# Designing a nanobody against a HigA2-like protein

The target was a HigA2-like helix-turn-helix domain-containing protein from Pseudomonas.

Target sequence: MSLNQEFESVWDAIEPTAGAASVMKIRYMIMSAMIKKCRAFKVSRSVASKTLNIDILRYDQLLAGDIASFNIDELVELSLRIGLNVHVEVLGA

Starting nanobody, numbered sequentially: QVQLQESGGGLVQAGGSLRLSCAASGSSLEDSSMGWYRQAPGKQREFVAISYGDLTFEAGSVKGRFTISRDNAKNTVYLQMNSLEPEDTAVYYCNVQRDDKRYWGQGTQVTVSA

Predicted complex (target, then binder):
């Protein structure tokens, strides 16, 4: 079973529109990768937050997985600061 | 197959707190979503909170007051409900989504008196 076969996202059950669910799927993908990368850091919270150029409260929100607090624009910008490359493919039917 | 058991509901005065628990039977549900929905009399069931992977998401109406957490070792999800209001009165249902299937608990009643 691959993730590409079905719309099996929990976000389709939560969000009022397919568009909102699609946005949440993208936010989930980027943020999940960022959390995993940040947890692999061998530095203090203070150093990590400076690397991301956000205050420590904002960093704690990220590590807590508070997805509603981060939009796609911010997630893309932050991901680059910690060495992630966000690549987007848009496929037709 | 997943079987869910909710607990922790009850009667509480406005401003009070309750902690709901939902234990899932089966092997590890680490990759599953686990969450809470509620249904007040005469209303449709509505989303409350979800824990999925490393992420949590609470509905806007409860954000800041309700906190979802999970203990993967116990296959249990929790809902800490603080600053309860009469409008929070509902039956609260545990939900697990695995693959293309959704599983529901029997529900636990939460009643918030003025």
């Amino acid at each position: 079973m691959s993730l590409n076969q079905e719309f099996e996202s929990v976000w389709d059950a939560i969000e009022p529109t397919a568009g909102a669910a699609s946005v949440m799927k993208i936010r989930y993908m980027i943020m999940s990768a960022m959390i995993k990368k940040c947890r692999a850091f061998k530095v203090s919270r203070s150093v990590a937050s400076k690397t991301l150029n956000i205050d420590i409260l904002r960093y704690d929100q990220l590590l807590a997985g508070d997805i509603a607090s981060f939009n796609i624009d911010e997630l893309v910008e932050l991901s680059l600061r910690i060495g992630l490359n966000v690549h987007v493919e848009v496929l037709g039917a | 197959q997943v079987q869910l058991q909710e607990s922790g509901g009850g009667l509480v005065q406005a401003g009070g707190s309750l902690r709901l628990s939902c234990a899932a039977s089966g092997s590890s549900l680490e990759d599953s979503s686990m969450g809470w929905y509620r249904q007040a009399p005469g209303k449709q069931r509505e989303f409350v909170a979800i824990s999925y992977g490393d992420l949590t998401f609470e509905a806007g109406s409860v954000k800041g007051r309700f906190t979802i957490s999970r203990d993967n070792a116990k296959n249990t999800v929790y809902l800490q409900m603080n600053s309860l209001e009469p409008e929070d009165t509902a039956v609260y249902y545990c939900n697990v989504q695995r693959d293309d299937k959704r599983y529901w608990g029997q529900g636990t009643q939460v009643t918030v008196s003025a």

All structures and effects described here were predicted computationally, and real binding may differ.

## Design 1: Leu55Ile

In the Leu55Ile variant, the predicted interaction with the target was greatly strengthened, making it the current lead. The starting nanobody could not be placed on the target with confidence. Now Ile55, in the binder's CDR2, sat against target Trp11, Tyr28, Met31, Gly65 and Ile67. Leucine and isoleucine are equally large and both hydrophobic, so branching closer to the backbone probably suited this largely nonpolar pocket.

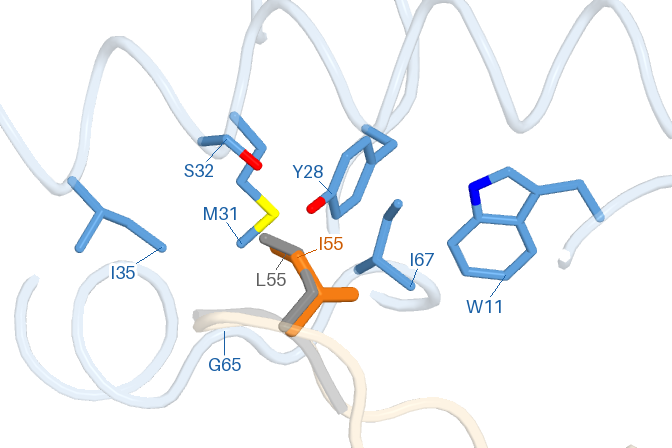
Leu55Ile beside target Trp11, Tyr28, Met31 and Ile67, with the old side chain gray, the new one orange and the target blue. Throughout, dashed lines are the polar contacts of just the one model drawn; the discussion ignores those that don't recur across predictions.

## Design 2: Ile55Phe/Phe57Val/Arg102Tyr

With Ile55Phe/Phe57Val/Arg102Tyr in place, the binder appeared to fall far below the current lead in predicted binding. No reliable pose emerged. Binder Phe57 had covered target Trp11, Ile14, Met24, Ile67 and Ala68, while Arg102 in CDR3 had only grazed the target. A ring at 55 may have crowded the pocket, or valine at 57 left a gap.

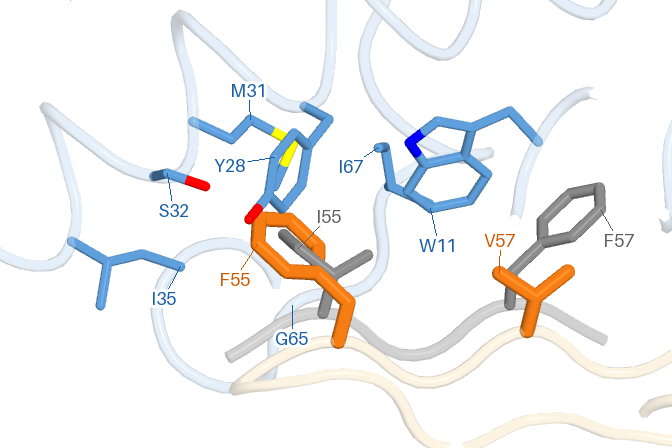
Ile55Phe and Phe57Val with target Trp11, Tyr28, Met31 and Ile67.

## Design 3: Thr56Ile/Gln97Ile/Asp100Gly

Thr56Ile/Gln97Ile/Asp100Gly had higher predicted affinity than the current lead and replaced it. In CDR3, Ile97 reached target Ala13 as well as Val10, a nonpolar surface suited to a hydrocarbon side chain. Gly100 formed a backbone hydrogen bond with target Phe7, which aspartate had only brushed, and binder Arg102 gained a hydrogen bond to the target's Ala13 backbone. Position 56 kept its backbone bonds to target Gly65 and Ile67. The gain plausibly came from CDR3, although no change was tested alone.

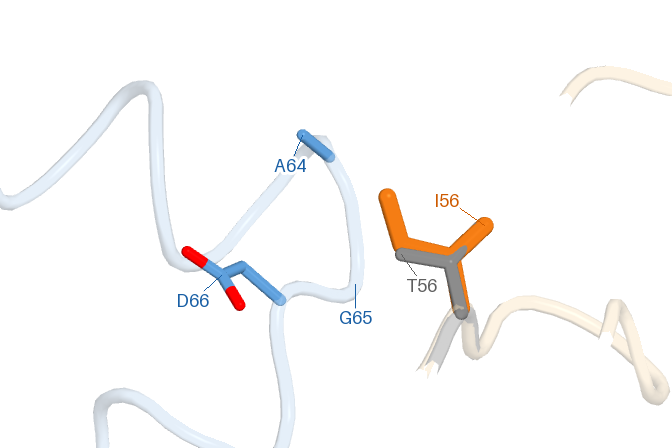
Thr56Ile beside target Ala64, Gly65 and Asp66.

## Design 4: Ser33Ala/Asp54Tyr/Lys101Arg

For Ser33Ala/Asp54Tyr/Lys101Arg, binding was expected to be stronger than the current lead's, and these changes were carried forward. Binder Asp54 had formed salt bridges with target Lys36 and Arg39. Tyrosine gave these up but lay along the target helix against Ser32, Ile35, Lys36 and Arg39, whose long side chains offer a ring considerable hydrocarbon surface. Binder Arg101 made a salt bridge with target Glu6, and position 33 in CDR1 stayed against target Val10. Any of these changes could have contributed.

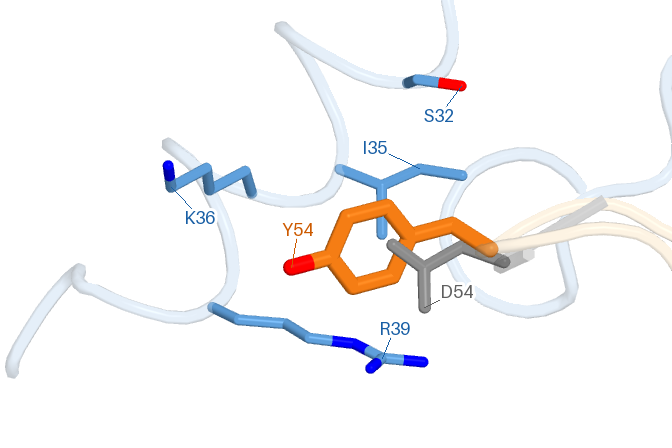
Asp54Tyr with target Ser32, Ile35, Lys36 and Arg39.

## Design 5: Tyr54Glu/Ile56Thr/Arg102Gln

With Tyr54Glu/Ile56Thr/Arg102Gln introduced, predicted affinity fell below that of the current lead. Binder Glu54 paired with target Arg39 and still touched Ile35, but no longer covered Ser32 or Lys36. Binder Gln102 kept target Phe7 and lost Ala13, while Thr56 preserved the backbone bonds. A new salt bridge apparently did not make up for the combined losses.

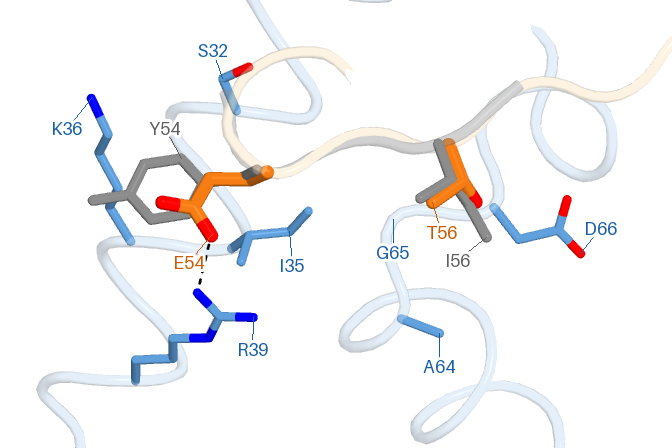
Tyr54Glu and Ile56Thr with target Ile35, Lys36, Arg39 and Gly65.

## Design 6: Arg101Val

In the Arg101Val variant, the modelled interaction was about as strong as the current lead's, and arginine was retained. Valine gave up the salt bridge with target Glu6 and made only slight contact there. That ion pair probably contributed little, as is common where water competes for the charges.

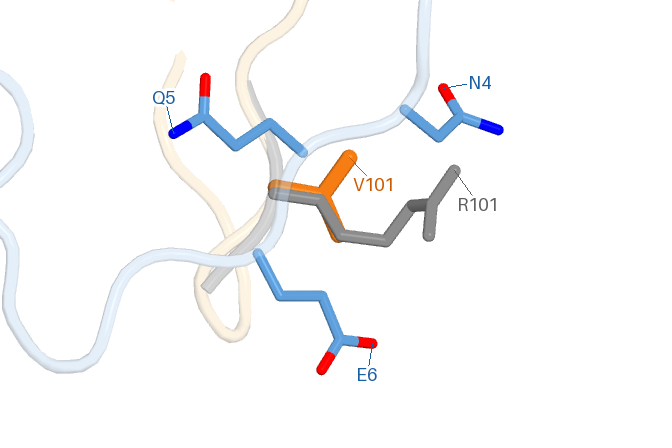
Arg101Val near target Asn4, Gln5 and Glu6.

## Design 7: Tyr52Asp

With Tyr52Asp in place, the binder was predicted to underperform the current lead by a wide margin. Binder Tyr52, in CDR2, had rested on target Val10, Trp11 and Tyr28. Aspartate hydrogen-bonded to Tyr28 and touched Phe7, but left Val10 and Trp11. The pose shifted, breaking the backbone bond between binder Ile56 and target Ile67. This single change suggested that the tyrosine helped seat the whole loop.

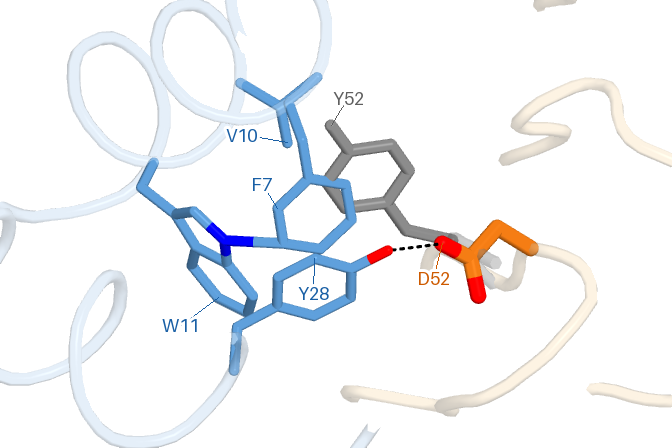
Tyr52Asp among target Phe7, Val10, Trp11 and Tyr28.

## Design 8: Tyr52His/Tyr54Arg/Ile97Ala

Tyr52His/Tyr54Arg/Ile97Ala had far lower predicted affinity than the current lead. The smaller ring of binder His52 missed target Trp11, and Arg54 brought a positive charge close to target Arg39. Binder Ala97 lost the isoleucine's hold on target Val10, Ala13 and Ile14. Reduced packing and charge repulsion may both have mattered.

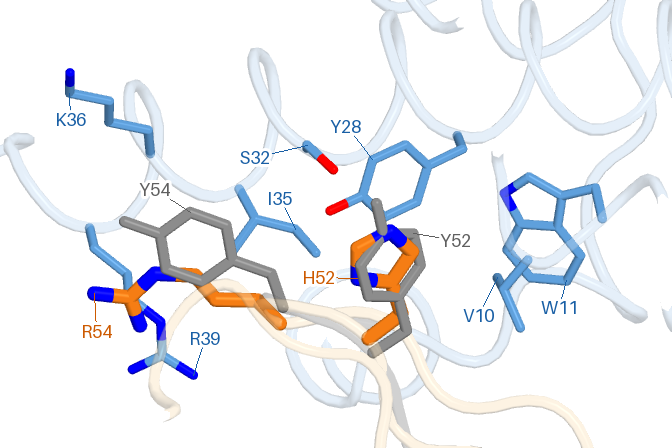
Tyr54Arg and Tyr52His with target Val10, Trp11, Tyr28 and Arg39.

## Design 9: Ile50Arg/Tyr52Asp/Phe57Leu

For Ile50Arg/Tyr52Asp/Phe57Leu, binding was expected to be much weaker than the current lead's. The binder could not be positioned reliably. Tyr52Asp had already been costly alone. This design also put a charge at binder position 50, which had touched the nonpolar target Ile14, and removed the ring at 57, but those effects could not be separated.

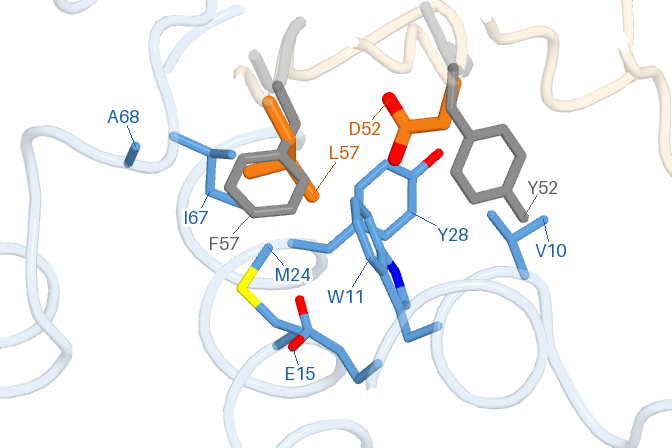
Phe57Leu and Tyr52Asp, overlaid on the earlier pose, with target Trp11, Met24, Tyr28 and Ile67.

## Design 10: Tyr54Arg/Ile56Tyr/Gly100Ala

With Tyr54Arg/Ile56Tyr/Gly100Ala introduced, modelled affinity dropped relative to the current lead. Binder Tyr56 added packing against target Ala64, Gly65 and Asp66, and Ala100 against Glu6, both keeping their backbone bonds. However, binder Arg54 again approached target Arg39, and Ile97 lost target Ala13 and Ile14. These drawbacks seemed to outweigh the extra contact.

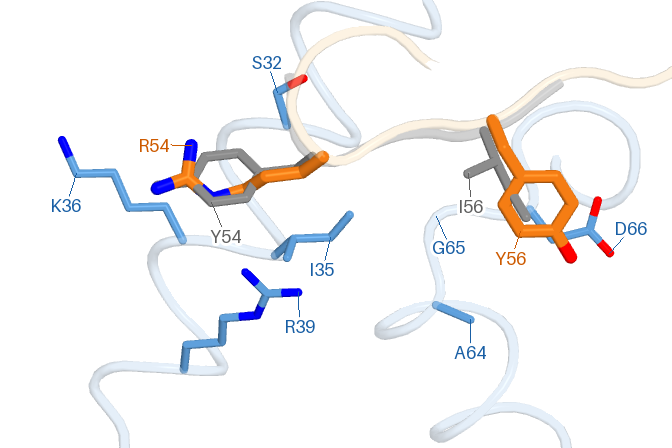
Tyr54Arg and Ile56Tyr with target Arg39, Ala64, Gly65 and Asp66.

## Design 11: Tyr52Trp/Ile56Ser/Gly100Phe

In the Tyr52Trp/Ile56Ser/Gly100Phe variant, the predicted interaction was much weaker than in the current lead. Binder Trp52 kept the tyrosine's partners and added target Glu6 and Phe7, while Ser56 kept the backbone bonds. Yet binder Phe100 lost the hydrogen bond to target Phe7, Ile55 lost Trp11, and Ile97 lost Ala13 and Ile14. The larger rings may have pushed their neighbors out of place.

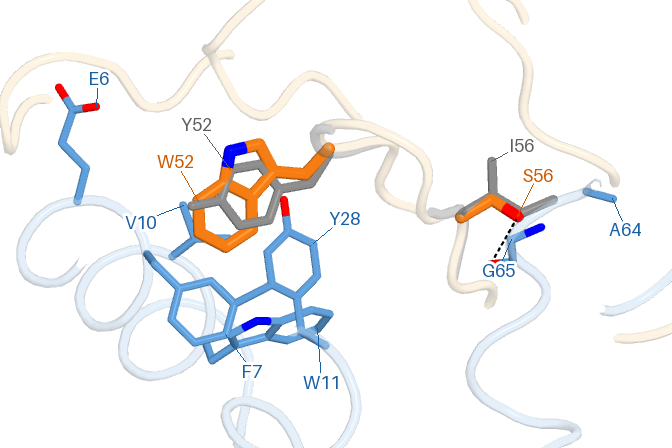
Tyr52Trp and Ile56Ser with target Phe7, Trp11, Tyr28 and Gly65.

## Design 12: Tyr52Gln/Tyr54Val/Arg102Tyr

With Tyr52Gln/Tyr54Val/Arg102Tyr in place, the binder appeared to trail the current lead badly in predicted binding. Binder Gln52 touched only target Tyr28, and Val54 fell short of target Lys36 and Arg39. Binder Tyr102 still met target Phe7 and Ala13, but without arginine's hydrogen bond. Each change thus surrendered an interaction.

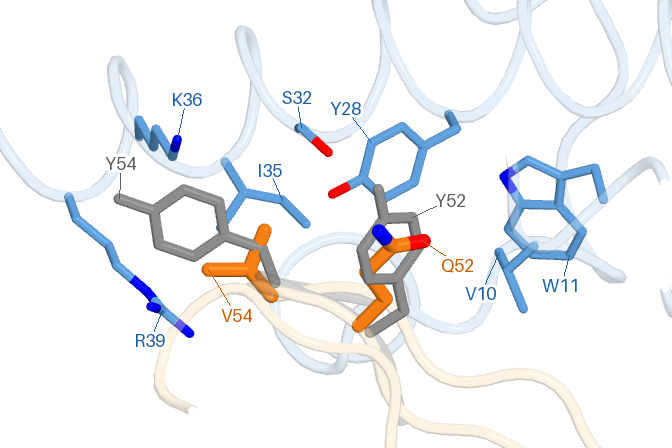
Tyr54Val and Tyr52Gln with target Trp11, Tyr28, Ser32 and Ile35.

## Design 13: Tyr52Thr/Ile56Tyr/Gly100Ile

Tyr52Thr/Ile56Tyr/Gly100Ile had much lower computed affinity than the current lead. Binder Thr52, like glutamine before it, reached only target Tyr28. Tyr56 gained packing around target Gly65 but lost the backbone bond to Ile67, and Ile100 made no lasting contact. Both binder loops had probably loosened.

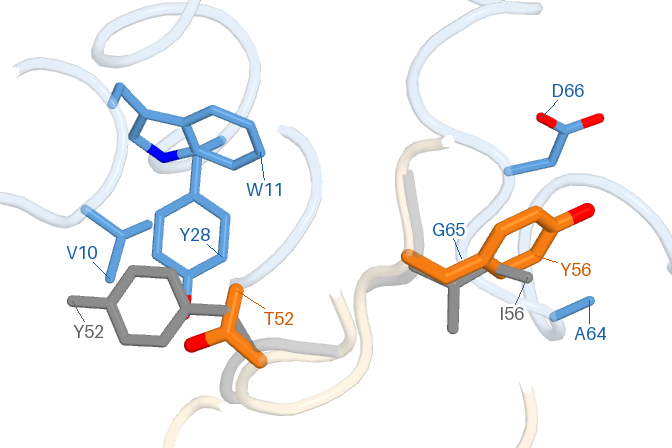
Ile56Tyr and Tyr52Thr with target Val10, Trp11, Tyr28 and Gly65.

## Design 14: Ile50Pro/Tyr54Arg/Arg102Lys

For Ile50Pro/Tyr54Arg/Arg102Lys, binding was expected to be far weaker than the current lead's. With no dependable pose, the cause remained uncertain. Proline may have distorted the binder strand that touched target Ile14. Arg54 risked repulsion from target Arg39, and lysine may not have reproduced Arg102's bond to target Ala13.

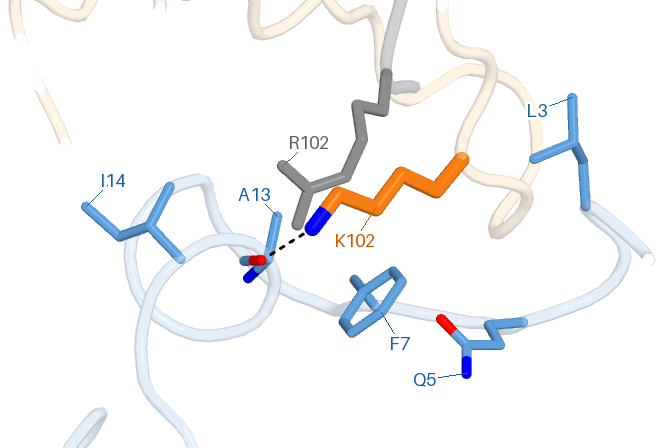
Arg102Lys near target Phe7, Ala13 and Ile14.

## Design 15: Ile50Tyr/Tyr52Leu/Gly100Asp

With Ile50Tyr/Tyr52Leu/Gly100Asp introduced, predicted affinity fell steeply from that of the current lead. Binder Tyr50 still met target Ile14, but Leu52 traded Trp11 for Phe7, and Asp100 lost the backbone bond to Phe7. Binder Ile97 also slipped off target Ala13 and Ile14. Hydrophobic character alone may not have been enough at 52, although the accompanying changes clouded that inference.

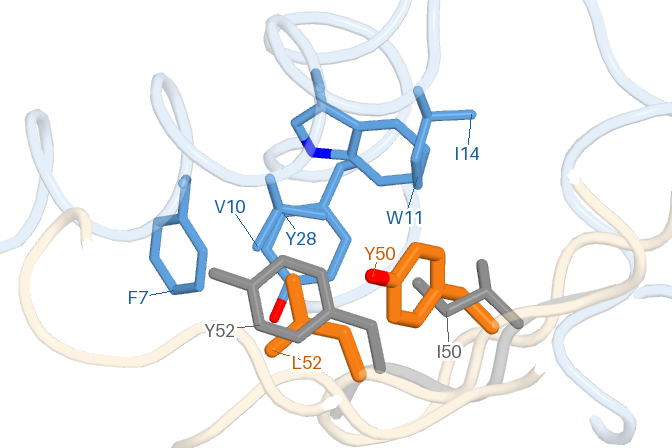
Tyr52Leu and Ile50Tyr with target Phe7, Val10, Trp11, Ile14 and Tyr28.

## Design 16: Ile55Arg/Phe57Leu/Gly100Ala

In the Ile55Arg/Phe57Leu/Gly100Ala variant, the modelled interaction was sharply weakened relative to the current lead, and no convincing complex formed. Alanine at binder position 100 had allowed a pose in design 10, which pointed toward CDR2. Burying arginine among target Trp11, Met31 and Ile67 would be costly, and leucine at 57 would cover less surface than phenylalanine.

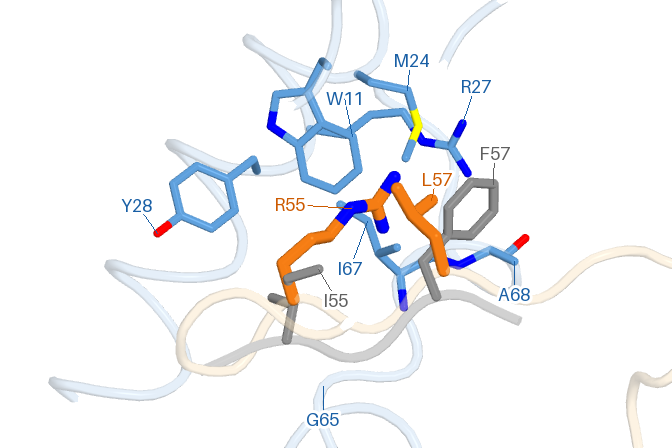
Ile55Arg and Phe57Leu, overlaid on the earlier pose, with target Trp11, Met24, Tyr28 and Ile67.

## Design 17: Ala33Leu/Gly100Trp/Arg102Val

With Ala33Leu/Gly100Trp/Arg102Val in place, the binder was predicted to bind far less well than the current lead. Its position on the target was unresolved. Leucine at 33 may have crowded target Val10, and tryptophan at 100 may have disturbed the backbone bond to Phe7. Valine at 102 could not supply arginine's side-chain hydrogen bond.

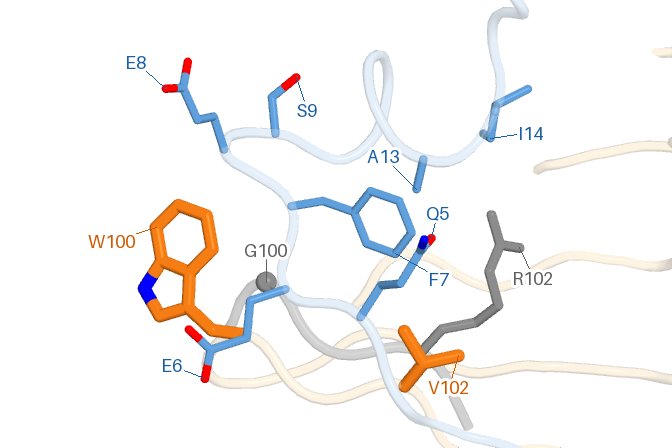
Arg102Val and Gly100Trp, overlaid on the earlier pose, with target Glu6, Phe7, Ser9 and Ala13.

## Design 18: Gly53Arg/Ile55Val/Gly100Leu

Gly53Arg/Ile55Val/Gly100Leu had higher predicted affinity than the current lead and took its place. Binder Arg53 hydrogen-bonded to target Tyr28, which glycine had only skimmed. Val55, branched near the backbone like isoleucine, kept the same pocket contacts. Leu100 lay against target Gln5, Phe7 and Ser9 and made backbone bonds with Glu6 and Phe7, while the backbone of binder Arg102 also bonded to Glu6. Ile97 lost target Ile14, but the additions at 53 and in CDR3 plausibly outweighed this.

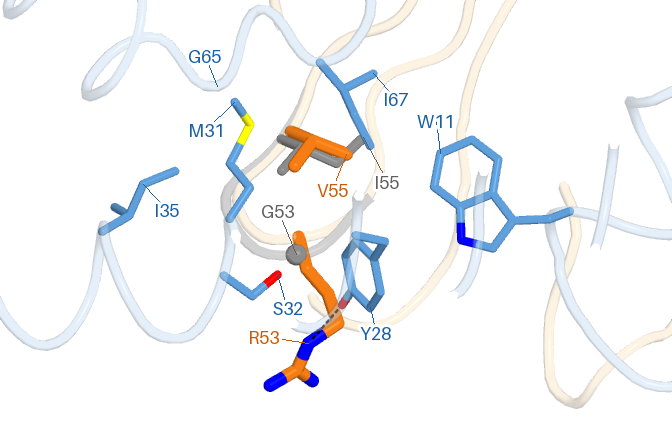
Ile55Val and Gly53Arg with target Trp11, Tyr28, Met31 and Ile67.

## Design 19: Arg101Glu

For Arg101Glu, binding was expected to be weaker than the current lead's, so arginine stayed. Binder Arg101 had been resting against target Asn4 and Gln5, whereas glutamate found no stable partner. Binder Leu100 and Arg102 also lost their backbone bonds to target Glu6. Since neutral valine had been tolerated in an earlier lead, the likely problem was a negative charge near target Glu6 and Glu8.

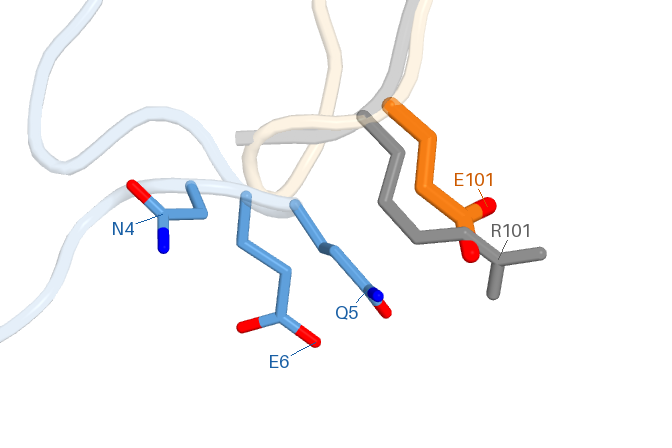
Arg101Glu near target Asn4, Gln5 and Glu6.

## The resulting nanobody

Design 18 was the best overall, with a confidently modelled interface and far stronger predicted binding than the start. It carried Ser33Ala/Gly53Arg/Asp54Tyr/Leu55Val/Thr56Ile/Gln97Ile/Asp100Leu/Lys101Arg.

Final sequence: QVQLQESGGGLVQAGGSLRLSCAASGSSLEDSAMGWYRQAPGKQREFVAISYRYVIFEAGSVKGRFTISRDNAKNTVYLQMNSLEPEDTAVYYCNVIRDLRRYWGQGTQVTVSA

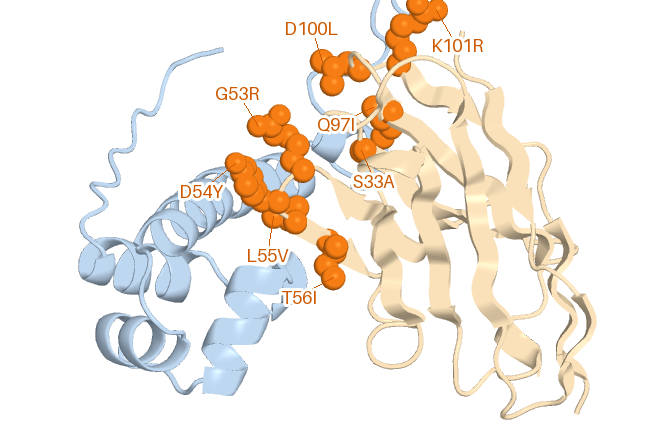
The final complex, with the target pale blue, the binder pale orange and side chains that differ from the start as orange spheres.

## What this target wants from a binder

The predictions favored a hydrophobic CDR2 fitted closely around target Trp11 and Tyr28. The clearest evidence, from single changes, supported tyrosine at binder position 52 and isoleucine over leucine at 55, where the similarly branched valine also served. Designs with several changes supported Phe57 against target Met24 and Ile67, Tyr54 along the helix bearing Ile35 and Arg39, and Arg53 bonding to Tyr28. Binder position 56 worked mainly through its backbone, pairing with target Gly65 and Ile67.

Near the target's N-terminus, the favored designs covered Val10, Ala13 and Ile14 with binder Ala33, Ile50 and Ile97. Their CDR3 made backbone hydrogen bonds to target Glu6 and Phe7, with leucine at 100 and arginine at 102. Binder position 101 could be positive or neutral.

The predictions argued against acidic residues at binder positions 52 and 101. Less directly, they disfavored any other replacement tried for Tyr52, a positive charge at 54, bulky or charged residues at 55, smaller side chains at 57 and aromatic rings at 100. Overall, they favored close packing and intact backbone hydrogen bonds over additional salt bridges.